# Designing a minibinder against a Maribacter GNAT family N-acetyltransferase

The target was a GNAT family N-acetyltransferase from Maribacter.

Target sequence: MWPDFPMDFVKLKNDSDGKHFGIFTNEKIVSCISVFIAGDSAQFRKLATQPEYQRKGYAALLIKHVIHICFQMQVKRIWCNARIDKTHFYENFGMTKTNEFFTKADLEFVVMERIL

Starting binder: SDDDVALVEIRLKRDPRSGAAVLEVDLDGSERAARAARAIVRSAVRRGLRVRLHFRRDSREVLALIDTLRRQYSVRVDFNEEDGSVTVVVERR

This is the structural model for those sequences.
């Protein structure tokens, strides 16, 4: 089971510099995302949804909210490190693959971005 | 059932004077936001954090939450009459 949402952010070095969003049902956090803004660019990271709450649109809700916030803050580019097998999910939000591919922990990733 | 969710923004800050960690939370004034706030307060204060809740508006639900929190915690409340927002600072007694 996931730990409590606030304490996850306290345990991670440098996470205090980002914006963190969570979705709660009753007293339980079910999905989260972090976004880090530097200049006119924003990276989102740590998008996660508890297994029993997946496929209910919570991750989409979080990404749409992050895009909205970034647009209001005059951010010009959002990006993330996406697993190759998940790129279609991010494409639903106007993100496109870049030429930046890499492997980490035997998984393949591509940088995906959206120009706002 | 699952349509009753609250979206919450959380920021961890440090008090520049004491270095103590403060969890800042932005919420609307809905019932679902008040329920989320209660859970966040319980978790964070148990771990020694001060919590600053910022509600976009006062509401019956926010006022009820404040009353509930005062039973268990030290609570300070600031109502902003200009924009209708409410700041609630919660810490261990």
């Amino acid at each position: 089971m996931w730990p409590d949402f606030p304490m996850d952010f306290v345990k991670l070095k440098n996470d205090s510099d980002g914006k963190h969003f969570g979705i709660f049902t009753n007293e339980k956090i079910v999905s989260c995302i972090s976004v880090f803004i530097a200049g006119d660019s924003a990276q989102f990271r740590k998008l996660a949804t508890q297994p029993e709450y997946q496929r209910k649109g919570y991750a989409a809700l979080l990404i749409k909210h992050v895009i909205h916030i970034c647009f209001q803050m005059q951010v010009k580019r959002i990006w993330c490190n996406a697993r190759i097998d998940k790129t279609h999910f991010y494409e639903n939000f106007g993100m496109t693959k870049t030429n930046e591919f890499f492997t980490k922990a035997d998984l393949e990733f591509v940088v995906m971005e959206r120009i706002l | 059932s699952d349509d009753d969710v609250a979206l919450v923004e959380i920021r961890l800050k440090r008090d520049p004077r004491s270095g103590a960690a403060v969890l800042e939370v932005d919420l609307d004034g809905s019932e679902r936001a008040a329920r989320a706030a209660r859970a966040i307060v319980r978790s964070a204060v148990r771990r020694g954090l001060r919590v600053r809740l910022h509600f976009r508006r006062d509401s019956r639900e926010v006022l009820a939450l404040i009353d509930t929190l005062r039973r268990q915690y030290s609570v300070r409340v600031d109502f902003n009459e200009e924009d209708g927002s409410v700041t609630v600072v919660v810490e261990r007694r």

All structures, and all judgments of whether a change helped or hurt binding, came from computation rather than measurement.

## Round 1: A6S and R47M

Binder A6, in the first strand, made a backbone hydrogen bond with target F24. Binder R47, in the first helix, formed a salt bridge with target D4 and lay against target M7.

Replacing both was predicted to be deleterious. The variant could not be placed reliably on the target. Methionine cannot form a salt bridge, which may have mattered, but the two replacements could not be judged separately.

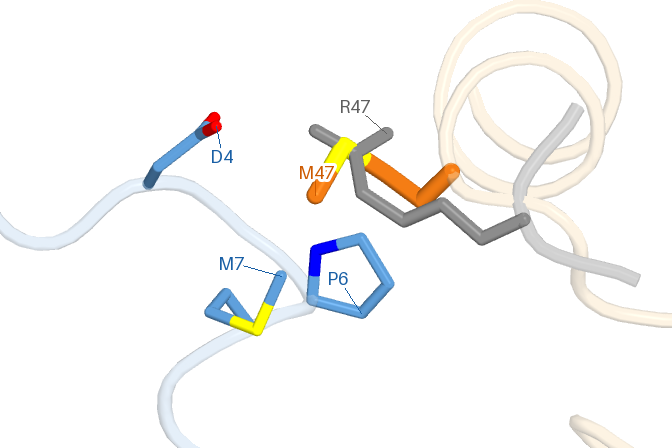
R47M near target D4, P6 and M7, with the old side chain in gray, the new one in orange and target residues in blue. These views use one predicted model apiece and draw its polar contacts as dashes; a bond that most other predictions lack is treated as absent in the text.

## Round 2: S43Y

Binder S43, in the first helix, was hydrogen-bonded to target D4.

The tyrosine was predicted to be neutral and was not kept. Its ring rested against target P6 and I29, so new nonpolar contact may have offset the lost hydrogen bond.

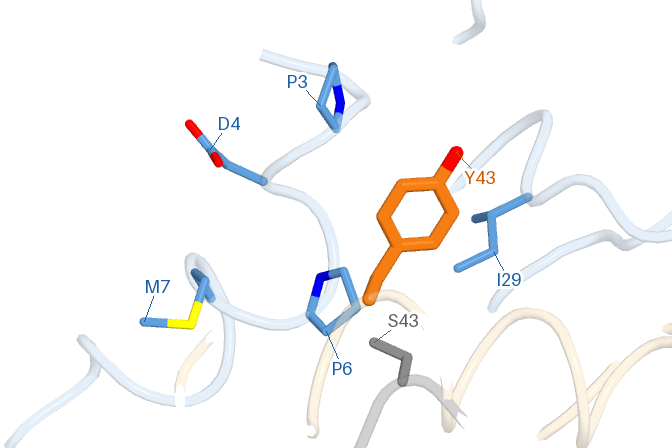
S43Y with target D4, P6, M7 and I29.

## Round 3: I10V

Binder I10, in the first strand, touched target F5 and made a backbone hydrogen bond with target H20.

The variant ranked higher and became the best design so far. Valine preserved both interactions and also met target P6. The smaller side chain probably fitted this spot more comfortably, while remaining β-branched and well suited to a strand.

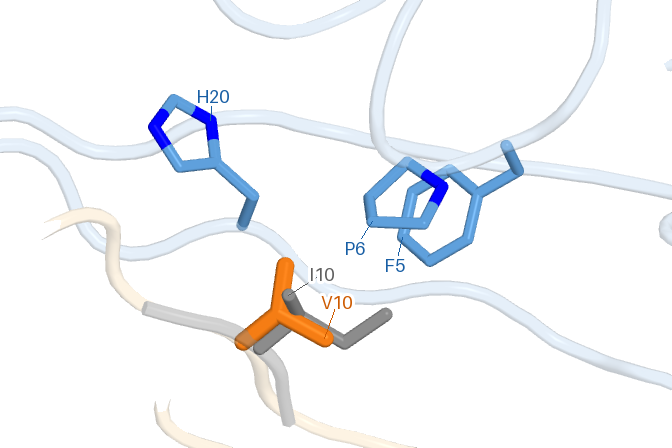
I10V with target F5, P6 and H20.

## Round 4: V5I and L12R

Binder V5, in the loop before the first strand, touched target I23, F24, T25 and Y58. Binder L12, within that strand, lay against target V10 and L12.

Together the replacements were predicted to be beneficial, and both were carried forward. I5 rested on target I23 and Y58, while R12 kept contact with target V10 and hydrogen-bonded to its backbone. Binder L23 also reached target V10, and binder R38 gained a salt bridge with target E27. The added polar bonds may explain the gain, though neither replacement was tested alone.

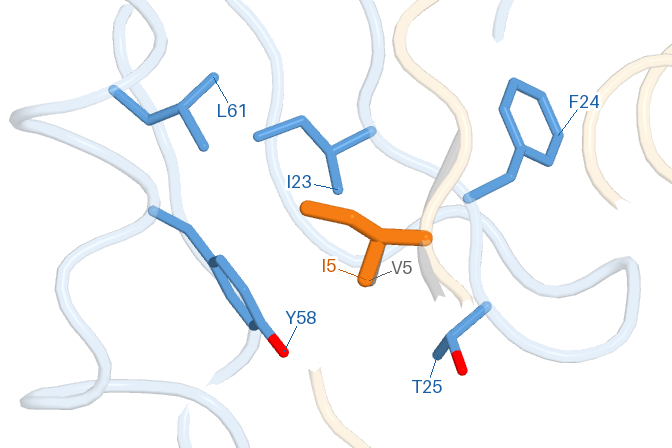
V5I with target I23, F24, T25, Y58 and L61.

## Round 5: V8L and R12Q

In the binder's first strand, V8 made a backbone hydrogen bond with target G22 and touched target F24. Binder R12 contacted target V10 and bonded to its backbone.

This pair ranked far lower and was discarded. L8 kept valine's interactions, but Q12 lacked the hydrogen bond, and binder L23 lost touch with target V10. A weaker hold around that residue was one plausible cause, and leucine's lower preference for strands was another.

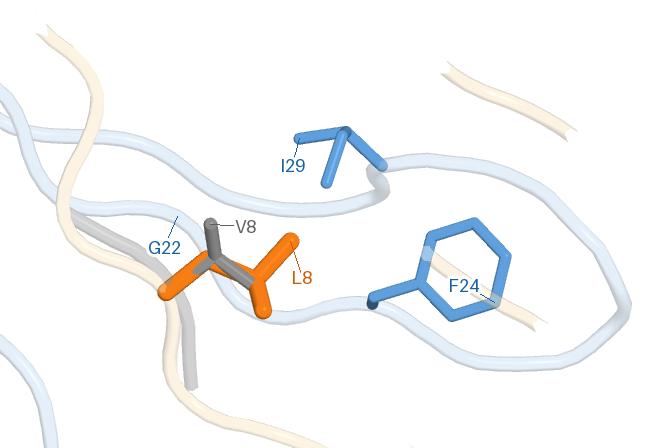
V8L with target G22, F24 and I29.

## Round 6: R47G

Binder R47 still paired with target D4 and lay against target M7.

Glycine was predicted to be severely damaging, so arginine stayed. G47 only grazed M7, the salt bridge vanished, and binder V10 lost contact with target F5 and P6. This single replacement suggested that the long, charged side chain helped secure the target's N-terminal region, although glycine may also have weakened the helix.

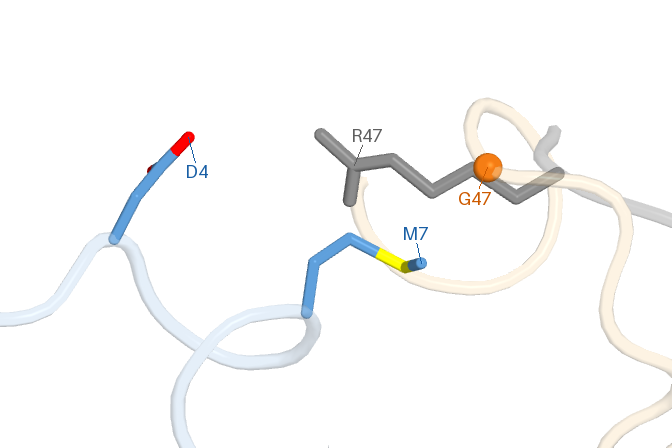
R47G with target D4 and M7.

## Round 7: E9L and R47L

Binder E9, in the first strand, formed a salt bridge with target K19 and touched target F21. Binder R47 supplied the bridge to target D4.

By the model, the double leucine variant was much less likely to bind, and it was dropped. No dependable binding arrangement emerged. Leucine could sustain neither charge pair, a likely reason for the decline, but the share due to E9L was unknown.

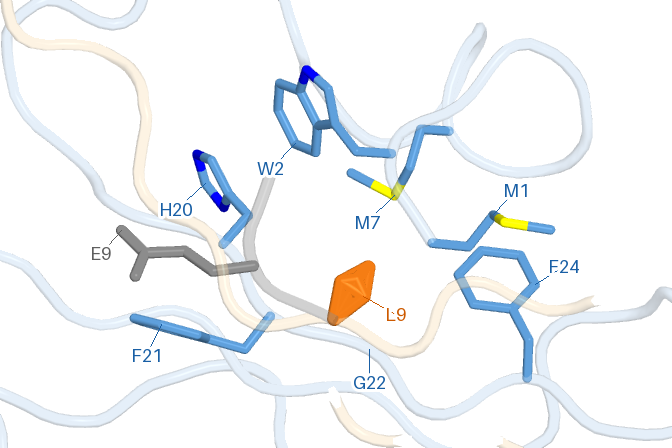
E9L with target M7, H20, F21, G22 and F24.

## Round 8: L7Q and R47V

Binder L7, in the first strand, leaned against L62 and H65 on a target helix. Binder R47 contacted target D4 and M7.

The variant ranked far worse and was set aside. Its position on the target was uncertain. Glutamine put a polar group at a largely nonpolar site, and valine removed the salt bridge. Either could have been costly.

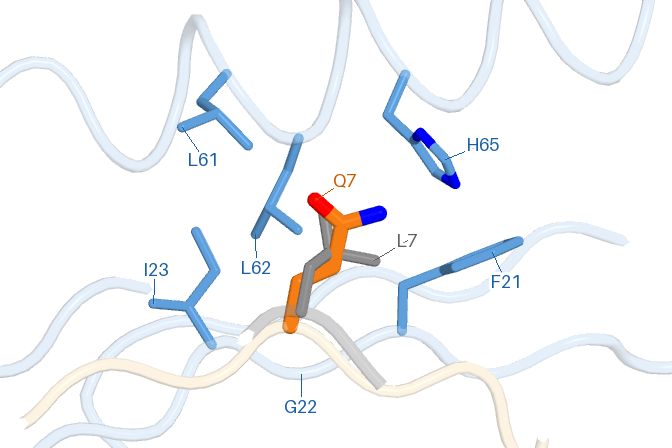
L7Q, with the variant superimposed on the earlier design's pose, near target F21, I23, L61, L62 and H65.

## Round 9: A44W

Binder A44, in the first helix, had only marginal contact with target M7.

Tryptophan was predicted to be deleterious and was not adopted. It reached target P6 and F9, but binder V10 lost contact with target F5 and P6, and binder E9 no longer nestled against target K19. The bulky ring seemed to make its contacts at the expense of existing ones.

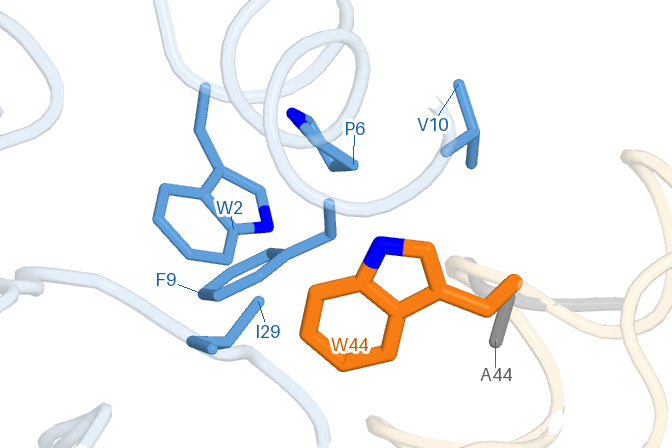
A44W, with the old binder superimposed on the new pose, near target W2, P6, F9, V10 and I29.

## Round 10: D28R and R35P

Binder D28 sat in a loop with no persistent target contact. Binder R35, early in the first helix, just brushed target E27.

The combination was predicted to be advantageous and became the best design so far. R28 still had no regular partner, whereas P35 settled against target N26 and E27. Proline is often accommodated near the start of a helix, and its compact ring may have suited this target loop. An indirect contribution from D28R remained possible.

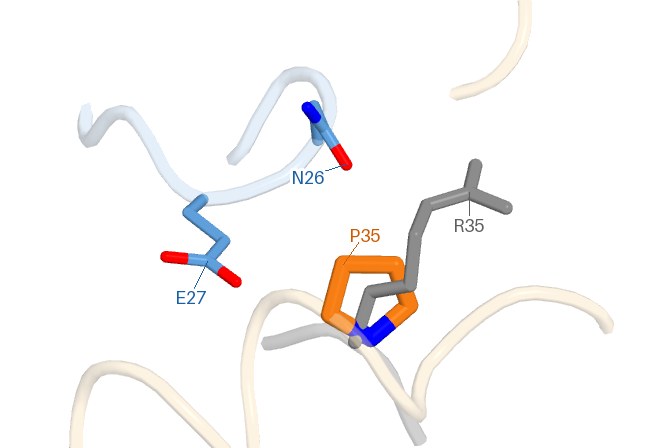
R35P with target N26 and E27.

## Round 11: S43R

By this stage, binder S43 made only faint contact with target D4 and M7.

Arginine was predicted to be tolerated without a clear gain, so serine stayed. R43 formed a salt bridge with target D4. Since binder R47 already paired with that aspartate, another positive partner may have added little.

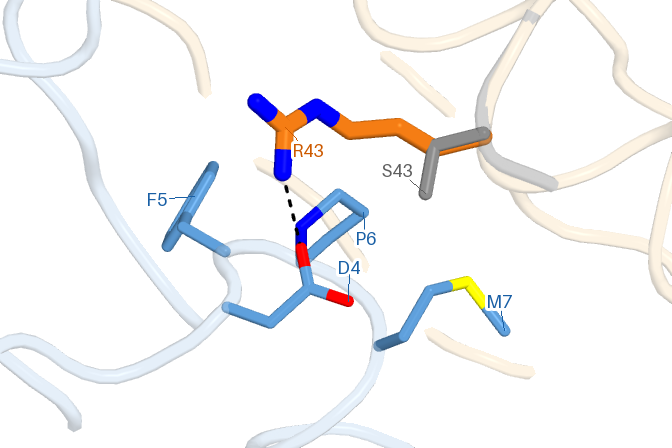
S43R with target D4, F5, P6 and M7.

## Round 12: L7V and L23F

Binder L7 rested against target H65, and binder L23, in the second strand, touched target V10.

The pair ranked much lower and was rejected. V7 still met H65, while F23 reached target P6 and M7 as well as V10. These contacts did not explain the decline, which could have come from either replacement.

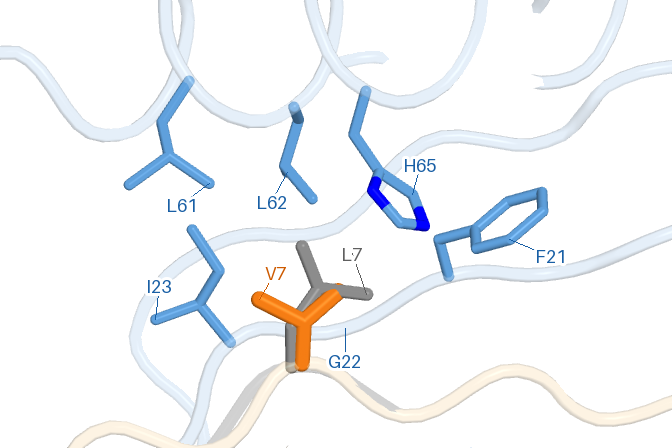
L7V with target F21, I23, L61, L62 and H65.

## Round 13: D4G and L7E

Binder D4, in the opening loop, skimmed target F24, T25 and N26. Binder L7 lay against target H65.

These replacements were predicted to be strongly deleterious and were not kept. G4 remained peripheral, while E7 lost the H65 contact and only grazed target G22, I23 and L61. A carboxylate was probably a poor match for this largely nonpolar patch, though added flexibility from glycine could have contributed.

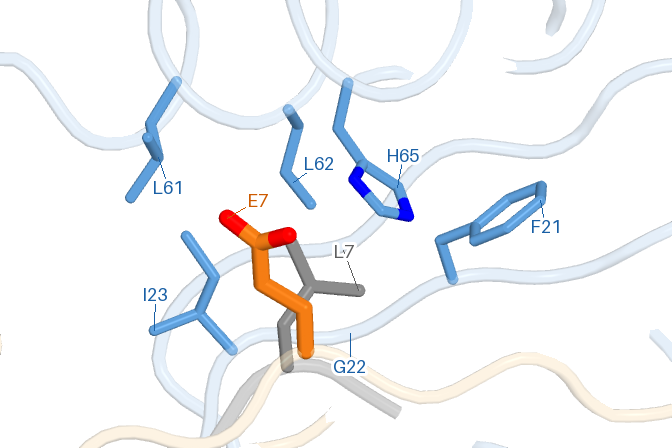
L7E with target F21, G22, I23, L61 and H65.

## Round 14: I5V and A6Y

Binder I5 touched target I23 and Y58, and binder A6 made its backbone hydrogen bond with target F24.

The variant ranked worse, leaving the best design so far unchanged. V5 touched target I23, F24, T25 and Y58. Y6 kept the backbone bond, lay against target F24 and N26, and hydrogen-bonded to the N26 backbone. Binder E9 fitted less closely against target K19, but the contacts otherwise offered little explanation.

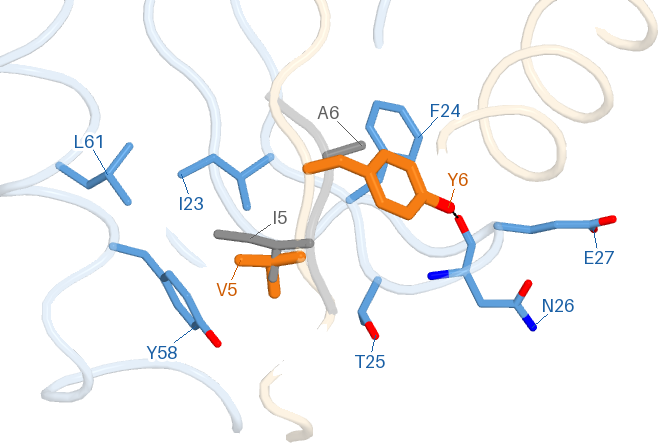
I5V and A6Y with target I23, F24, T25, N26 and Y58.

## Round 15: A6I and R38H

Binder A6 was bonded to the backbone of target F24, while binder R38, in the first helix, formed a salt bridge with target E27.

By the model, this variant was far less likely to bind, and it was discarded. I6 kept the backbone bond and added side-chain contact with F24, but H38 scarcely reached E27. Histidine is shorter than arginine and mostly uncharged at neutral pH, so the lost bridge was a plausible cause, although A6I may have shared responsibility.

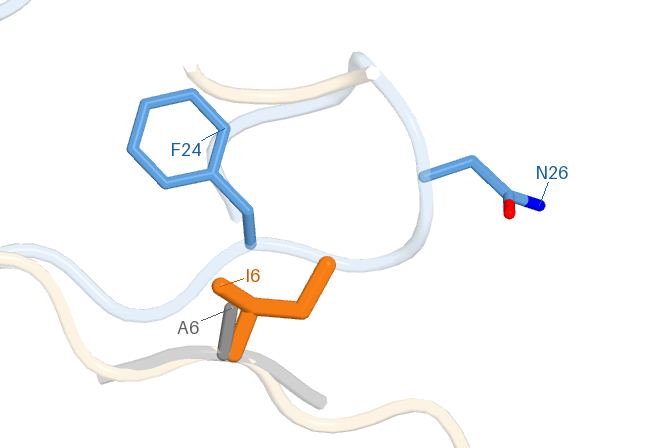
A6I with target F24 and N26.

## Round 16: A21P

Binder A21, in the second strand, had no lasting contact with the target.

Proline was predicted to be neutral and was not carried forward. It also stayed clear of the target. Proline often disrupts strands, but this position apparently accommodated it.

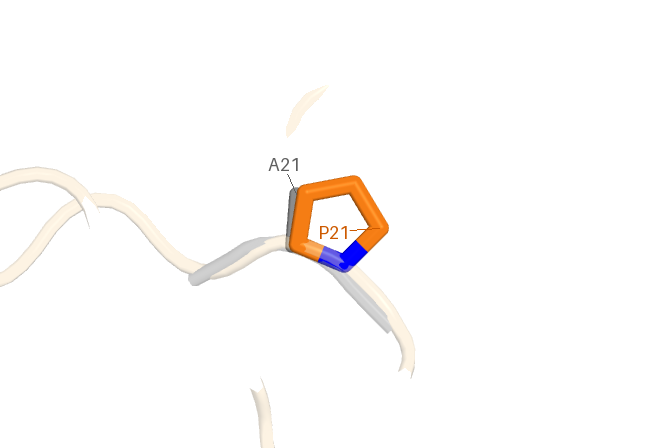
A21P, with no target residue close enough to be drawn.

## Round 17: I5V and A6G

Binder I5 lay against target I23 and Y58, next to the backbone bond between binder A6 and target F24.

The pair was predicted to be highly damaging and was dropped. Those local interactions survived, but the binder helix lost the contacts of A39 and R42 with target E27, and of I40 with target F24. Because I5V had cost less alongside tyrosine in round 14, glycine probably deepened the decline, perhaps by loosening the strand.

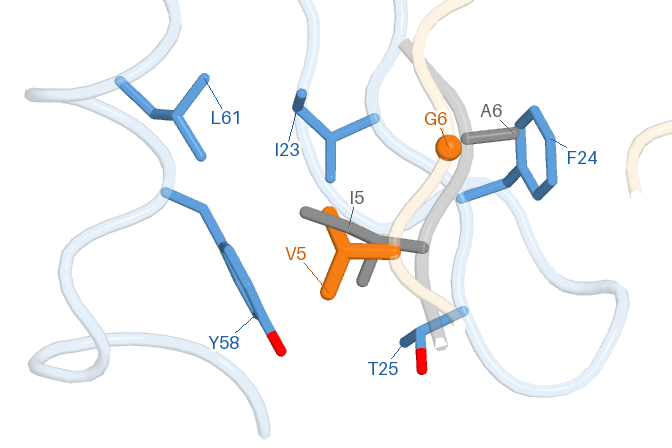
I5V and A6G with target I23, F24, T25, Y58 and L61.

## Round 18: A36Y and S43M

In the binder's first helix, A36 sat against target F24, and S43 lightly touched target D4 and M7.

The variant ranked far lower and was not retained. The model found no convincing placement for it. Position 43 had tolerated both tyrosine and arginine, so crowding between Y36 and target F24 was the likelier cause, though it was not tested alone.

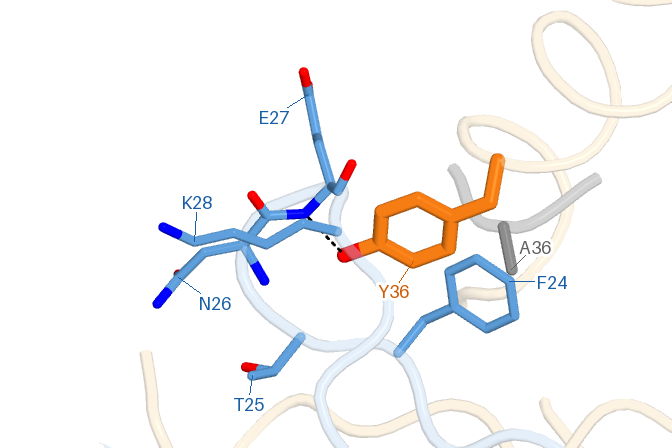
A36Y with target F24, T25, N26, E27 and K28.

## The final design

The best design overall came from round 10 and carried V5I, I10V, L12R, D28R and R35P. It ranked far higher than the starting binder, and its interface was predicted with confidence.

Final binder: SDDDIALVEVRRKRDPRSGAAVLEVDLRGSERAAPAARAIVRSAVRRGLRVRLHFRRDSREVLALIDTLRRQYSVRVDFNEEDGSVTVVVERR

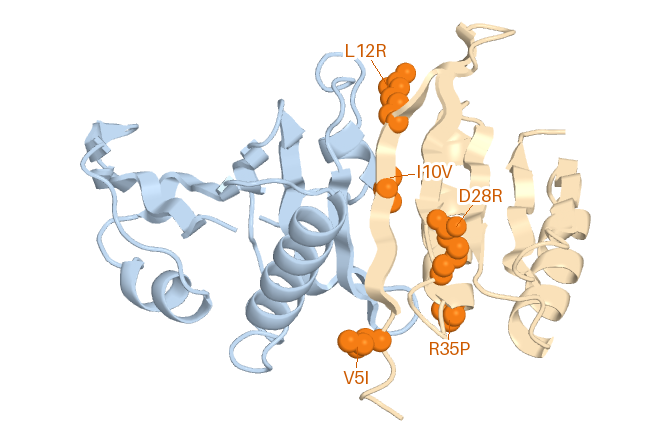
The final complex, with the target in pale blue, the binder in pale orange and side chains that differ from the start as orange spheres.

## What this target wants from a binder

The predictions favored a binder strand paired with the target's, with backbone hydrogen bonds from binder positions 6, 8 and 10 to target F24, G22 and H20. Modest nonpolar side chains lined it: I5 against target I23 and Y58, L7 against target H65, V8 against target F24, and V10 against target F5 and P6. Binder A36 and I40 also covered target F24, while P35 met target N26 and E27.

Around this core, the model preferred complementary charges: binder R47 for target D4, binder R38 and R42 for target E27, and binder E9 for target K19. Binder R12 added a hydrogen bond to the backbone of target V10. Positions 21 and 43 appeared permissive.

The clearest single-replacement results argued against stripping the arginine from binder position 47 or placing tryptophan at 44. Paired replacements also counselled caution over changing A6 or L7, enlarging A36, or giving up the arginines at 12 and 38. Additional contacts often brought no predicted gain, especially when established ones were lost.